Biochemist: The target is an antibiotic biosynthesis monooxygenase from Microbacteriaceae: MIVITGGVAVSPDEVAAISAAAADFAAECRKEAGNIDYRLSWDISEPNRIVLNEAWDDVPSYDLHTTQPHVAAWTTLIAAASLEAPAFTKYTATPYTP

The starting design is an 83-residue minibinder: MSKEARKKKKELVIKYNKIADEVKKELGLDNLNVVFQVYKNENGFEAKFFPFSSSGPESDYPENRITFKNEEEFKEKLKEFLK

Computed backbone of the complex, before any changes:
């Protein structure tokens, strides 16, 4: 399982436009083959920081996701609004079950 | 960053990513997801690769930037970049 977590601060002026697009984009990602989950959130302590959490079955599923036209469109929207370089960490992970 | 500066950055990113899409189409690279940040500087403009939840960590990017003064120079250098 591949897990990605990260985020980026965006212009406060863009929060409404990003929120309007984010739900549809995340829903499209969750329809992709091998997607376990795809969530976009605003940080409560920093309300102009968009936080991303994604999980994918395997590397091939994640690699295919990176080529999708809807990913490029969303990435352009975020690039236009960002105040900084984004930060992501990628993990190979197994769900914790005691 | 002021409201005016953020608006100009947004316009530059939209403009030059649209131009990049046209260049990709011309080169038959329509399915290549490469998105740029675009900044104005004292000598013109700089385009930097912008990774978001997609391919490659940011650390794979720092050598890939395009400096340019106008659209024609951006297109020329982008064709070299995509080789």
């Amino acid at each position: 399982m591949i897990v990605i977590t990260g985020g980026v601060a965006v212009s406060p002026d863009e929060v409404a436009a990003i929120s309007a697009a984010a739900a549809d984009f995340a829903a499209e990602c969750r329809k992709e083959a091998g997607n376990i989950d795809y969530r976009l959130s605003w940080d409560i302590s920093e309300p102009n920081r968009i936080v991303l959490n994604e999980a994918w079955d395997d590397v091939p599923s994640y690699d295919l996701h990176t080529t999708q036209p809807h990913v490029a469109a969303w990435t352009t929207l975020i690039a236009a609004a960002s105040l900084e370089a984004p930060a992501f960490t990628k993990y190979t992970a197994t769900p914790y079950t005691p | 960053m002021s409201k005016e500066a953020r608006k100009k950055k947004k316009e530059l990113v939209i403009k030059y990513n649209k131009i990049a899409d046209e260049v990709k189409k011309e080169l038959g690279l329509d399915n290549l997801n490469v998105v740029f940040q675009v900044y104005k500087n004292e000598n013109g403009f700089e385009a930097k690769f912008f990774p978001f939840s997609s391919s490659g960590p940011e650390s794979d990017y720092p050598e890939n930037r395009i400096t340019f003064k106008n659209e024609e120079e951006f297109k020329e250098k982008l064709k070299e970049f995509l080789k």

Where do they meet?

Structural biologist: The binder's first helix lies against target T76, A79 and A80, with salt bridges to target D13 and E14. Binder N33, V35 and Q37 follow the target's surface from T66 to S82, while the loop bearing F50, F52 and S53 reaches target I78, P86, F88 and Y38. These structures are models, and every effect on binding is an estimate that no experiment has tested.

Biochemist: Each candidate is compared with the baseline, the best design so far. What do the binder replacements V35S, P57E and E58M do together?

Structural biologist: They are predicted to weaken binding. Loop residue V35 rests against target T75 and T76; serine keeps the T75 contact and hydrogen-bonds to T76 instead. Positions 57 and 58 make no lasting contact before or after. Lost nonpolar packing may outweigh the new bond, but the replacements cannot be separated.

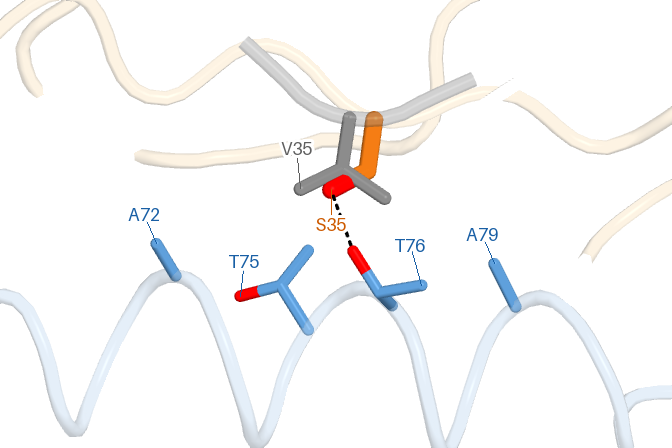
V35S near target T75 and T76, with the old side chain gray, the new one orange and target residues blue. Each close-up shows one of several predicted models, with close polar atoms joined by dashes; the text goes by what most predictions agree on, which may be fewer bonds.

Biochemist: What about N33D in the same loop as V35?

Structural biologist: It is predicted to destabilize the complex. Asparagine hydrogen-bonds to the backbone of target T66 and Q68 and lies against T67 and A72, whereas aspartate only grazes T66. Its side chain cannot donate hydrogen bonds to backbone carbonyls, which probably explains the loss.

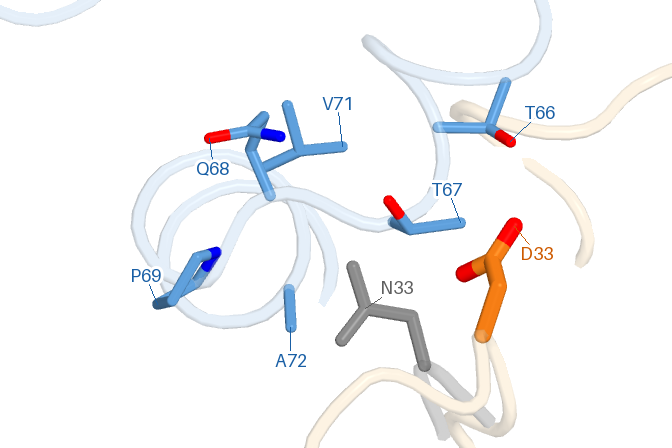
N33D beside target T66, T67, Q68 and A72.

Biochemist: And K3F, in the first helix?

Structural biologist: Predicted binding is essentially unchanged, so the starting design remains the baseline. Lysine skims target D13 and phenylalanine sits against it, but an aromatic ring presumably gains little from a carboxylate.

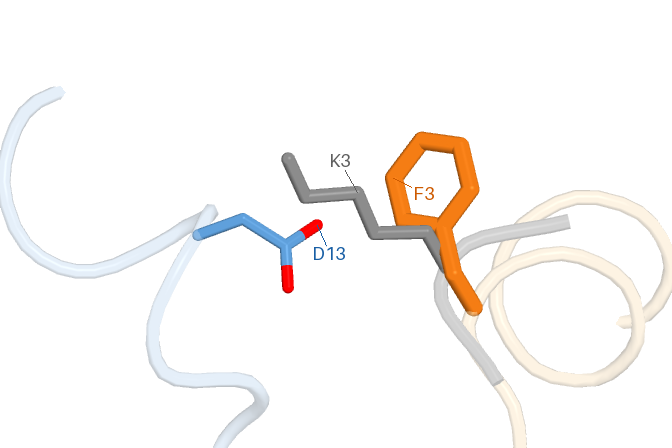
K3F next to target D13.

Biochemist: How does S53E fare?

Structural biologist: This candidate is predicted to strengthen binding and becomes the baseline. Serine hydrogen-bonds to target Y38 and, through its backbone, Y62. Glutamate keeps the Y38 bond, adds one to target H65, and fits against Y38, L52 and H65. Its reach seems to outweigh the nearby negative charge of target E54 and the loop's lost backbone bonds to Y62.

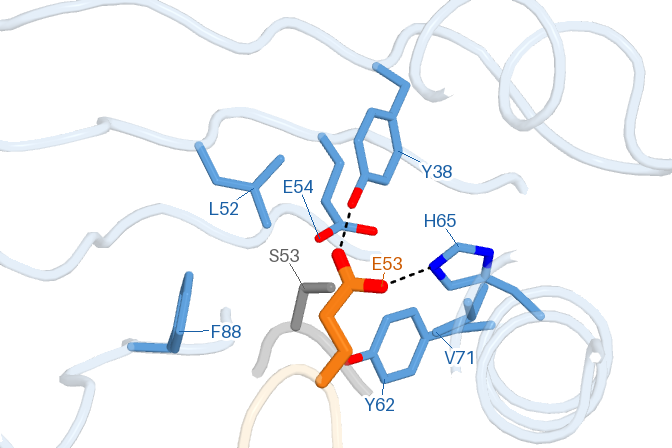
S53E among target Y38, L52, E54 and H65.

Biochemist: What happens with F50Q in that loop?

Structural biologist: The replacement is predicted to weaken binding. Phenylalanine spans target T75, I78, A79, S82 and P86; glutamine retains only P86. This largely nonpolar patch appears to suit a ring better than an amide.

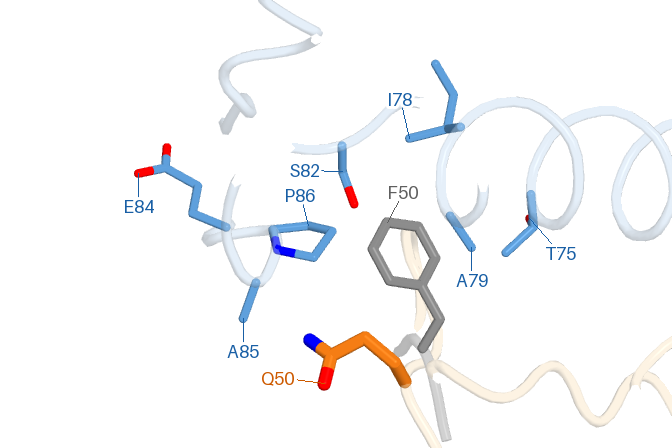
F50Q facing target T75, I78, A79 and P86.

Biochemist: And G56P, further along?

Structural biologist: It is predicted to stabilize the complex and is carried forward. Neither residue contacts the target steadily. Elsewhere, binder N31 meets target T67, binder E53 meets target F88, and binder N33 trades its bond to target T66 for one to T75, while hydrogen bonds to target S82 are lost. Proline restricts the backbone, so it may hold the loop in a useful shape.

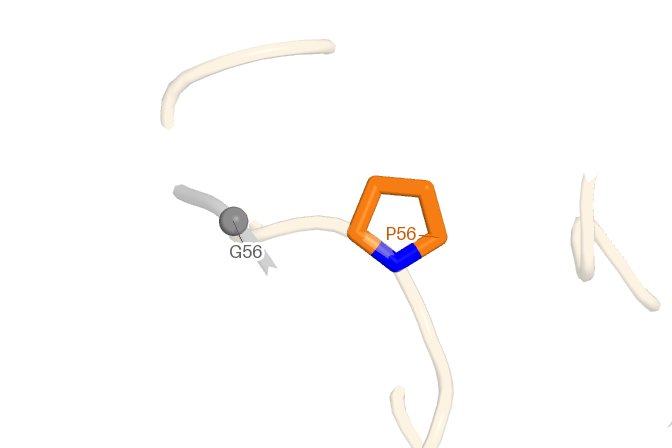
G56P, with no target residue close enough to be drawn.

Biochemist: What comes of combining I14Y, N31H and F52M?

Structural biologist: Together they are predicted to strengthen binding greatly, and all join the baseline. In the first helix, I14 has no steady contact, whereas tyrosine reaches target T76 and A80. In the loops, H31 keeps asparagine's contact with target T67, and M52 covers target T75, I78, P86 and F88 as phenylalanine does. Binder Q37 also engages target A79, though hydrogen bonds to target H65 disappear. The tyrosine's added packing is a plausible contributor, but no candidate isolates it.

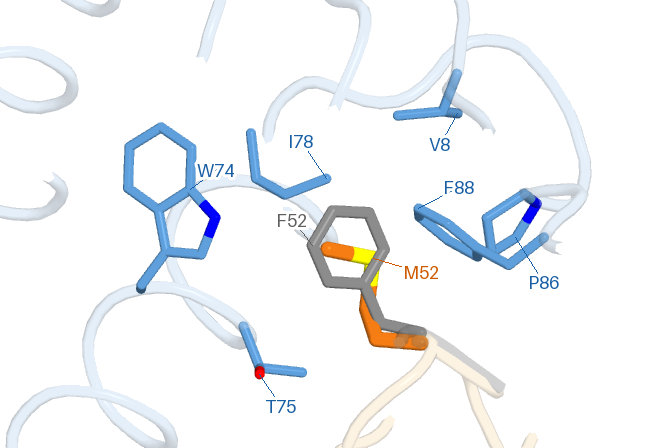
F52M among target T75, I78, P86 and F88.

Biochemist: What does V13W do in the first helix?

Structural biologist: It is predicted to destabilize the complex severely. Both side chains lie against target A79 and A80, but binder K9 loses its bond to the backbone of target S82. Tryptophan may be too bulky where the helices meet.

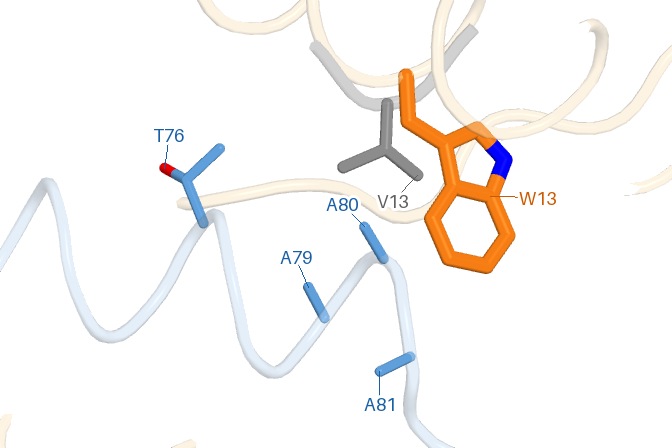
V13W opposite target A79 and A80.

Biochemist: How about the loop replacement P51S?

Structural biologist: Binding is predicted to weaken. Proline just brushes target P86, and serine's contacts are also marginal. Elsewhere, some hydrogen bonds form, but binder H31 loses target T67 and binder N33 loses target T75. Proline may matter by shaping the backbone between binder F50 and M52.

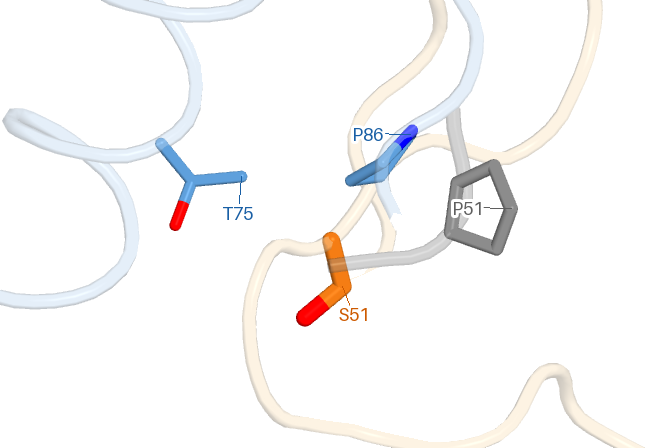
P51S near target T75 and P86.

Biochemist: And R6H, V13F and E53W together?

Structural biologist: This candidate is predicted to weaken binding sharply. Histidine gives up arginine's salt bridge to target D13 for a hydrogen bond to E14 and contacts with S11 and A81. Binder F13 adds target T76 to valine's contacts. Binder W53 keeps the bond to target Y38 and reaches W74, but loses I4 and K90. The missing salt bridge or crowding by either aromatic residue could be responsible.

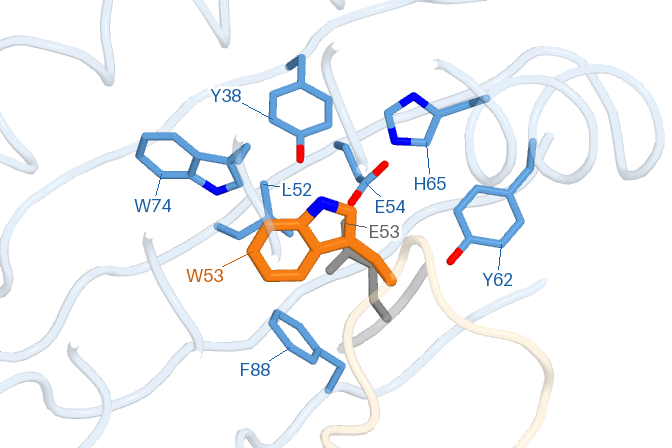
E53W among target Y38, L52, W74 and F88.

Biochemist: What about N33H with F50Y and S54G?

Structural biologist: They are predicted to destabilize the complex substantially. Position 33 moves from target T75 to T67 and A72. Tyrosine keeps much of phenylalanine's packing and hydrogen-bonds to target S82 and the E84 backbone, while glycine loosens serine's contact with target T66. Binder E53 also loses target I4 and L52. The new bonds apparently fail to compensate, though no single replacement can be blamed.

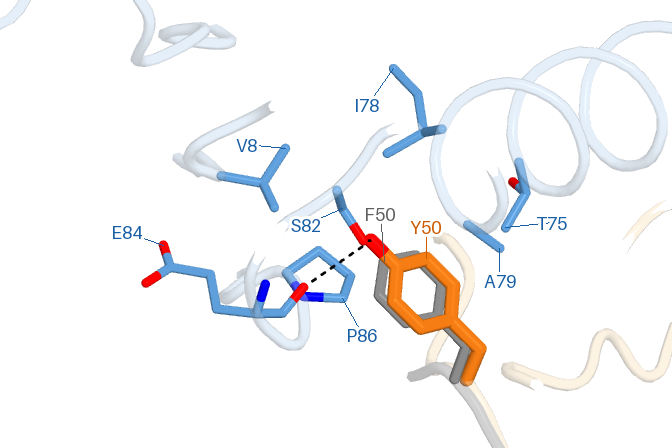
F50Y beside target I78, S82, E84 and P86.

Biochemist: What does N33G do alone?

Structural biologist: It is predicted to weaken binding. Asparagine touches and hydrogen-bonds to target T75, while glycine makes no steady contact. As with aspartate, the result suggests that the neutral amide is useful here.

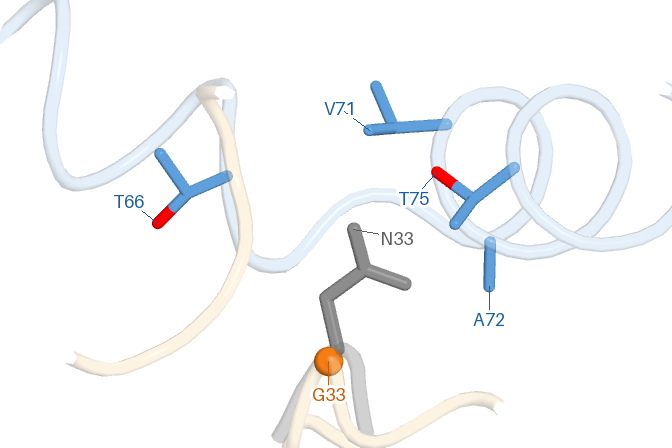
N33G near target A72 and T75.

Biochemist: How do F36L, Q37I and E53T fare?

Structural biologist: The combination is predicted to weaken binding greatly. In the binder's strand, position 36 still only grazes target A79. Isoleucine at 37 touches target A79 and P86 but cannot reproduce glutamine's bond to the A79 backbone. Threonine at 53 loses glutamate's whole network, including target Y38, L52 and F88, and merely brushes T66. Those losses probably contribute, in unknown proportions.

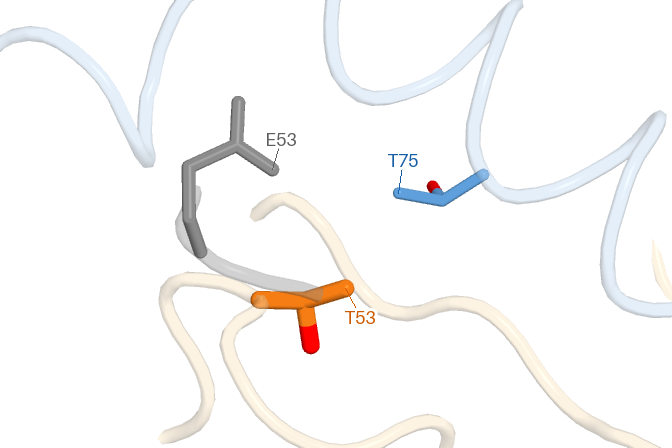
E53T with target T75, the old binder laid onto the new pose.

Biochemist: And K10R in the first helix?

Structural biologist: It is predicted to leave binding about the same, so the baseline keeps lysine. Either residue forms a salt bridge with target E14 and rests against A80, suggesting that both positive side chains serve.

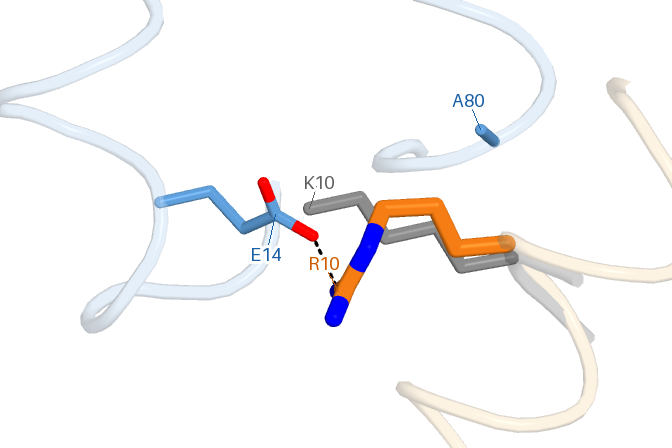
K10R beside target E14 and A80.

Biochemist: What about F36I by itself?

Structural biologist: It is predicted to destabilize the complex markedly. Both residues scarcely reach target A79, so direct contacts do not explain this. Elsewhere, binder N33 shifts from target T75 toward T66 and A72, and binder M52 loses target I78. Phenylalanine may support the binder's own fold, which would also fit the candidate containing F36L.

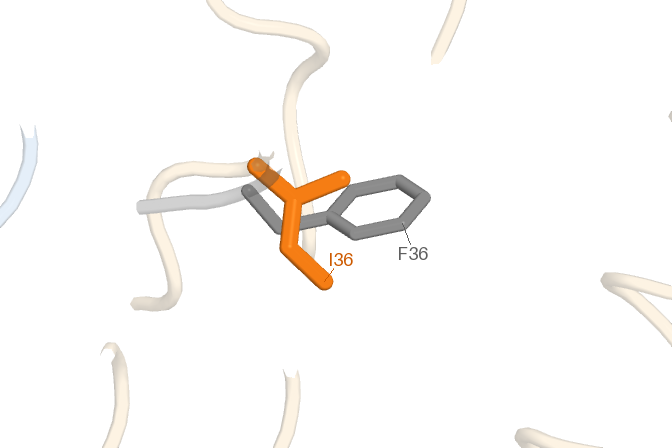
F36I, with no target residue near enough to be shown.

Biochemist: What happens with K9T, N33M and V35H?

Structural biologist: They are predicted to weaken binding severely. Threonine loses lysine's contact with target A80 and its bond to the S82 backbone. Binder M33 and H35 make only glancing contacts, where N33 holds target T75 and V35 covers target T75 and T76. The binder shifts position, and its Y14 leaves target A80. Removing several anchors together probably unsettles the interface.

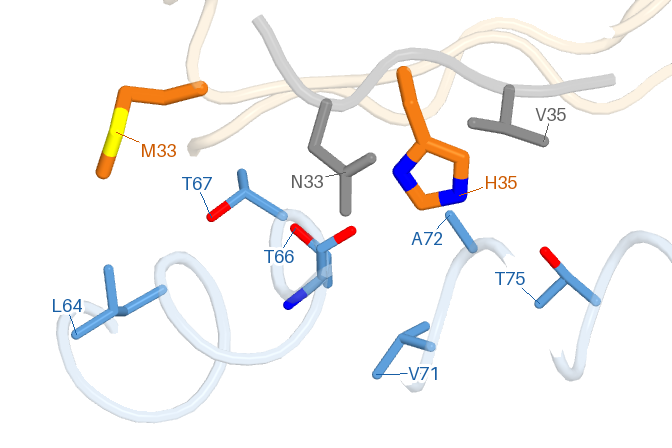
V35H and N33M near target T66, T67, A72 and T75, the old binder laid onto the new pose.

Biochemist: Which design comes out best overall?

Structural biologist: The one carrying I14Y, N31H, F52M, S53E and G56P, which is predicted to bind far more strongly than the start: MSKEARKKKKELVYKYNKIADEVKKELGLDHLNVVFQVYKNENGFEAKFFPMESSPPESDYPENRITFKNEEEFKEKLKEFLK

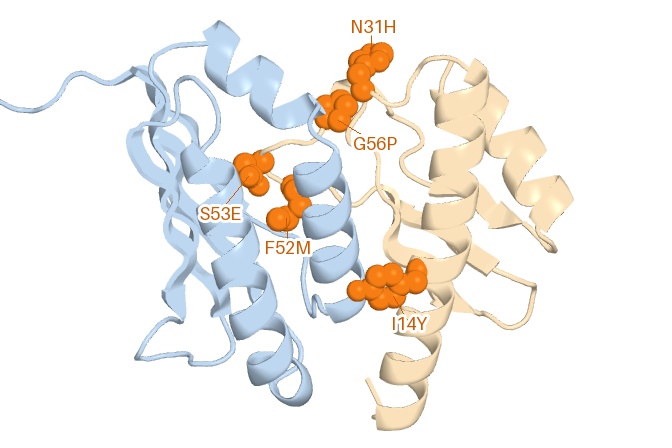
The final complex, with the target pale blue, the binder pale orange and side chains that differ from the start as orange spheres.

Biochemist: So what does this target want from a binder?

Structural biologist: The predictions favor nonpolar coverage of the target from T75 to A80 and at P86 and F88, supplied by compact valines at binder positions 13 and 35 and phenylalanine at 50. Binder Y14, H31 and M52 are favored as a group. The preferred polar anchors are glutamate at 53, reaching target Y38 and L52, and asparagine at 33, bonding to target T75. The best model also retains binder K9 and Q37 for bonds to the target's backbone, and positive residues at 6 and 10 opposite target D13 and E14.

Binder F36, P51 and P56 are favored despite little or no contact, probably for the shape they maintain. The predictions argue against bulk at 13, glutamine at 50, aspartate or glycine at 33, and treating a residue as dispensable just because it hardly meets the target.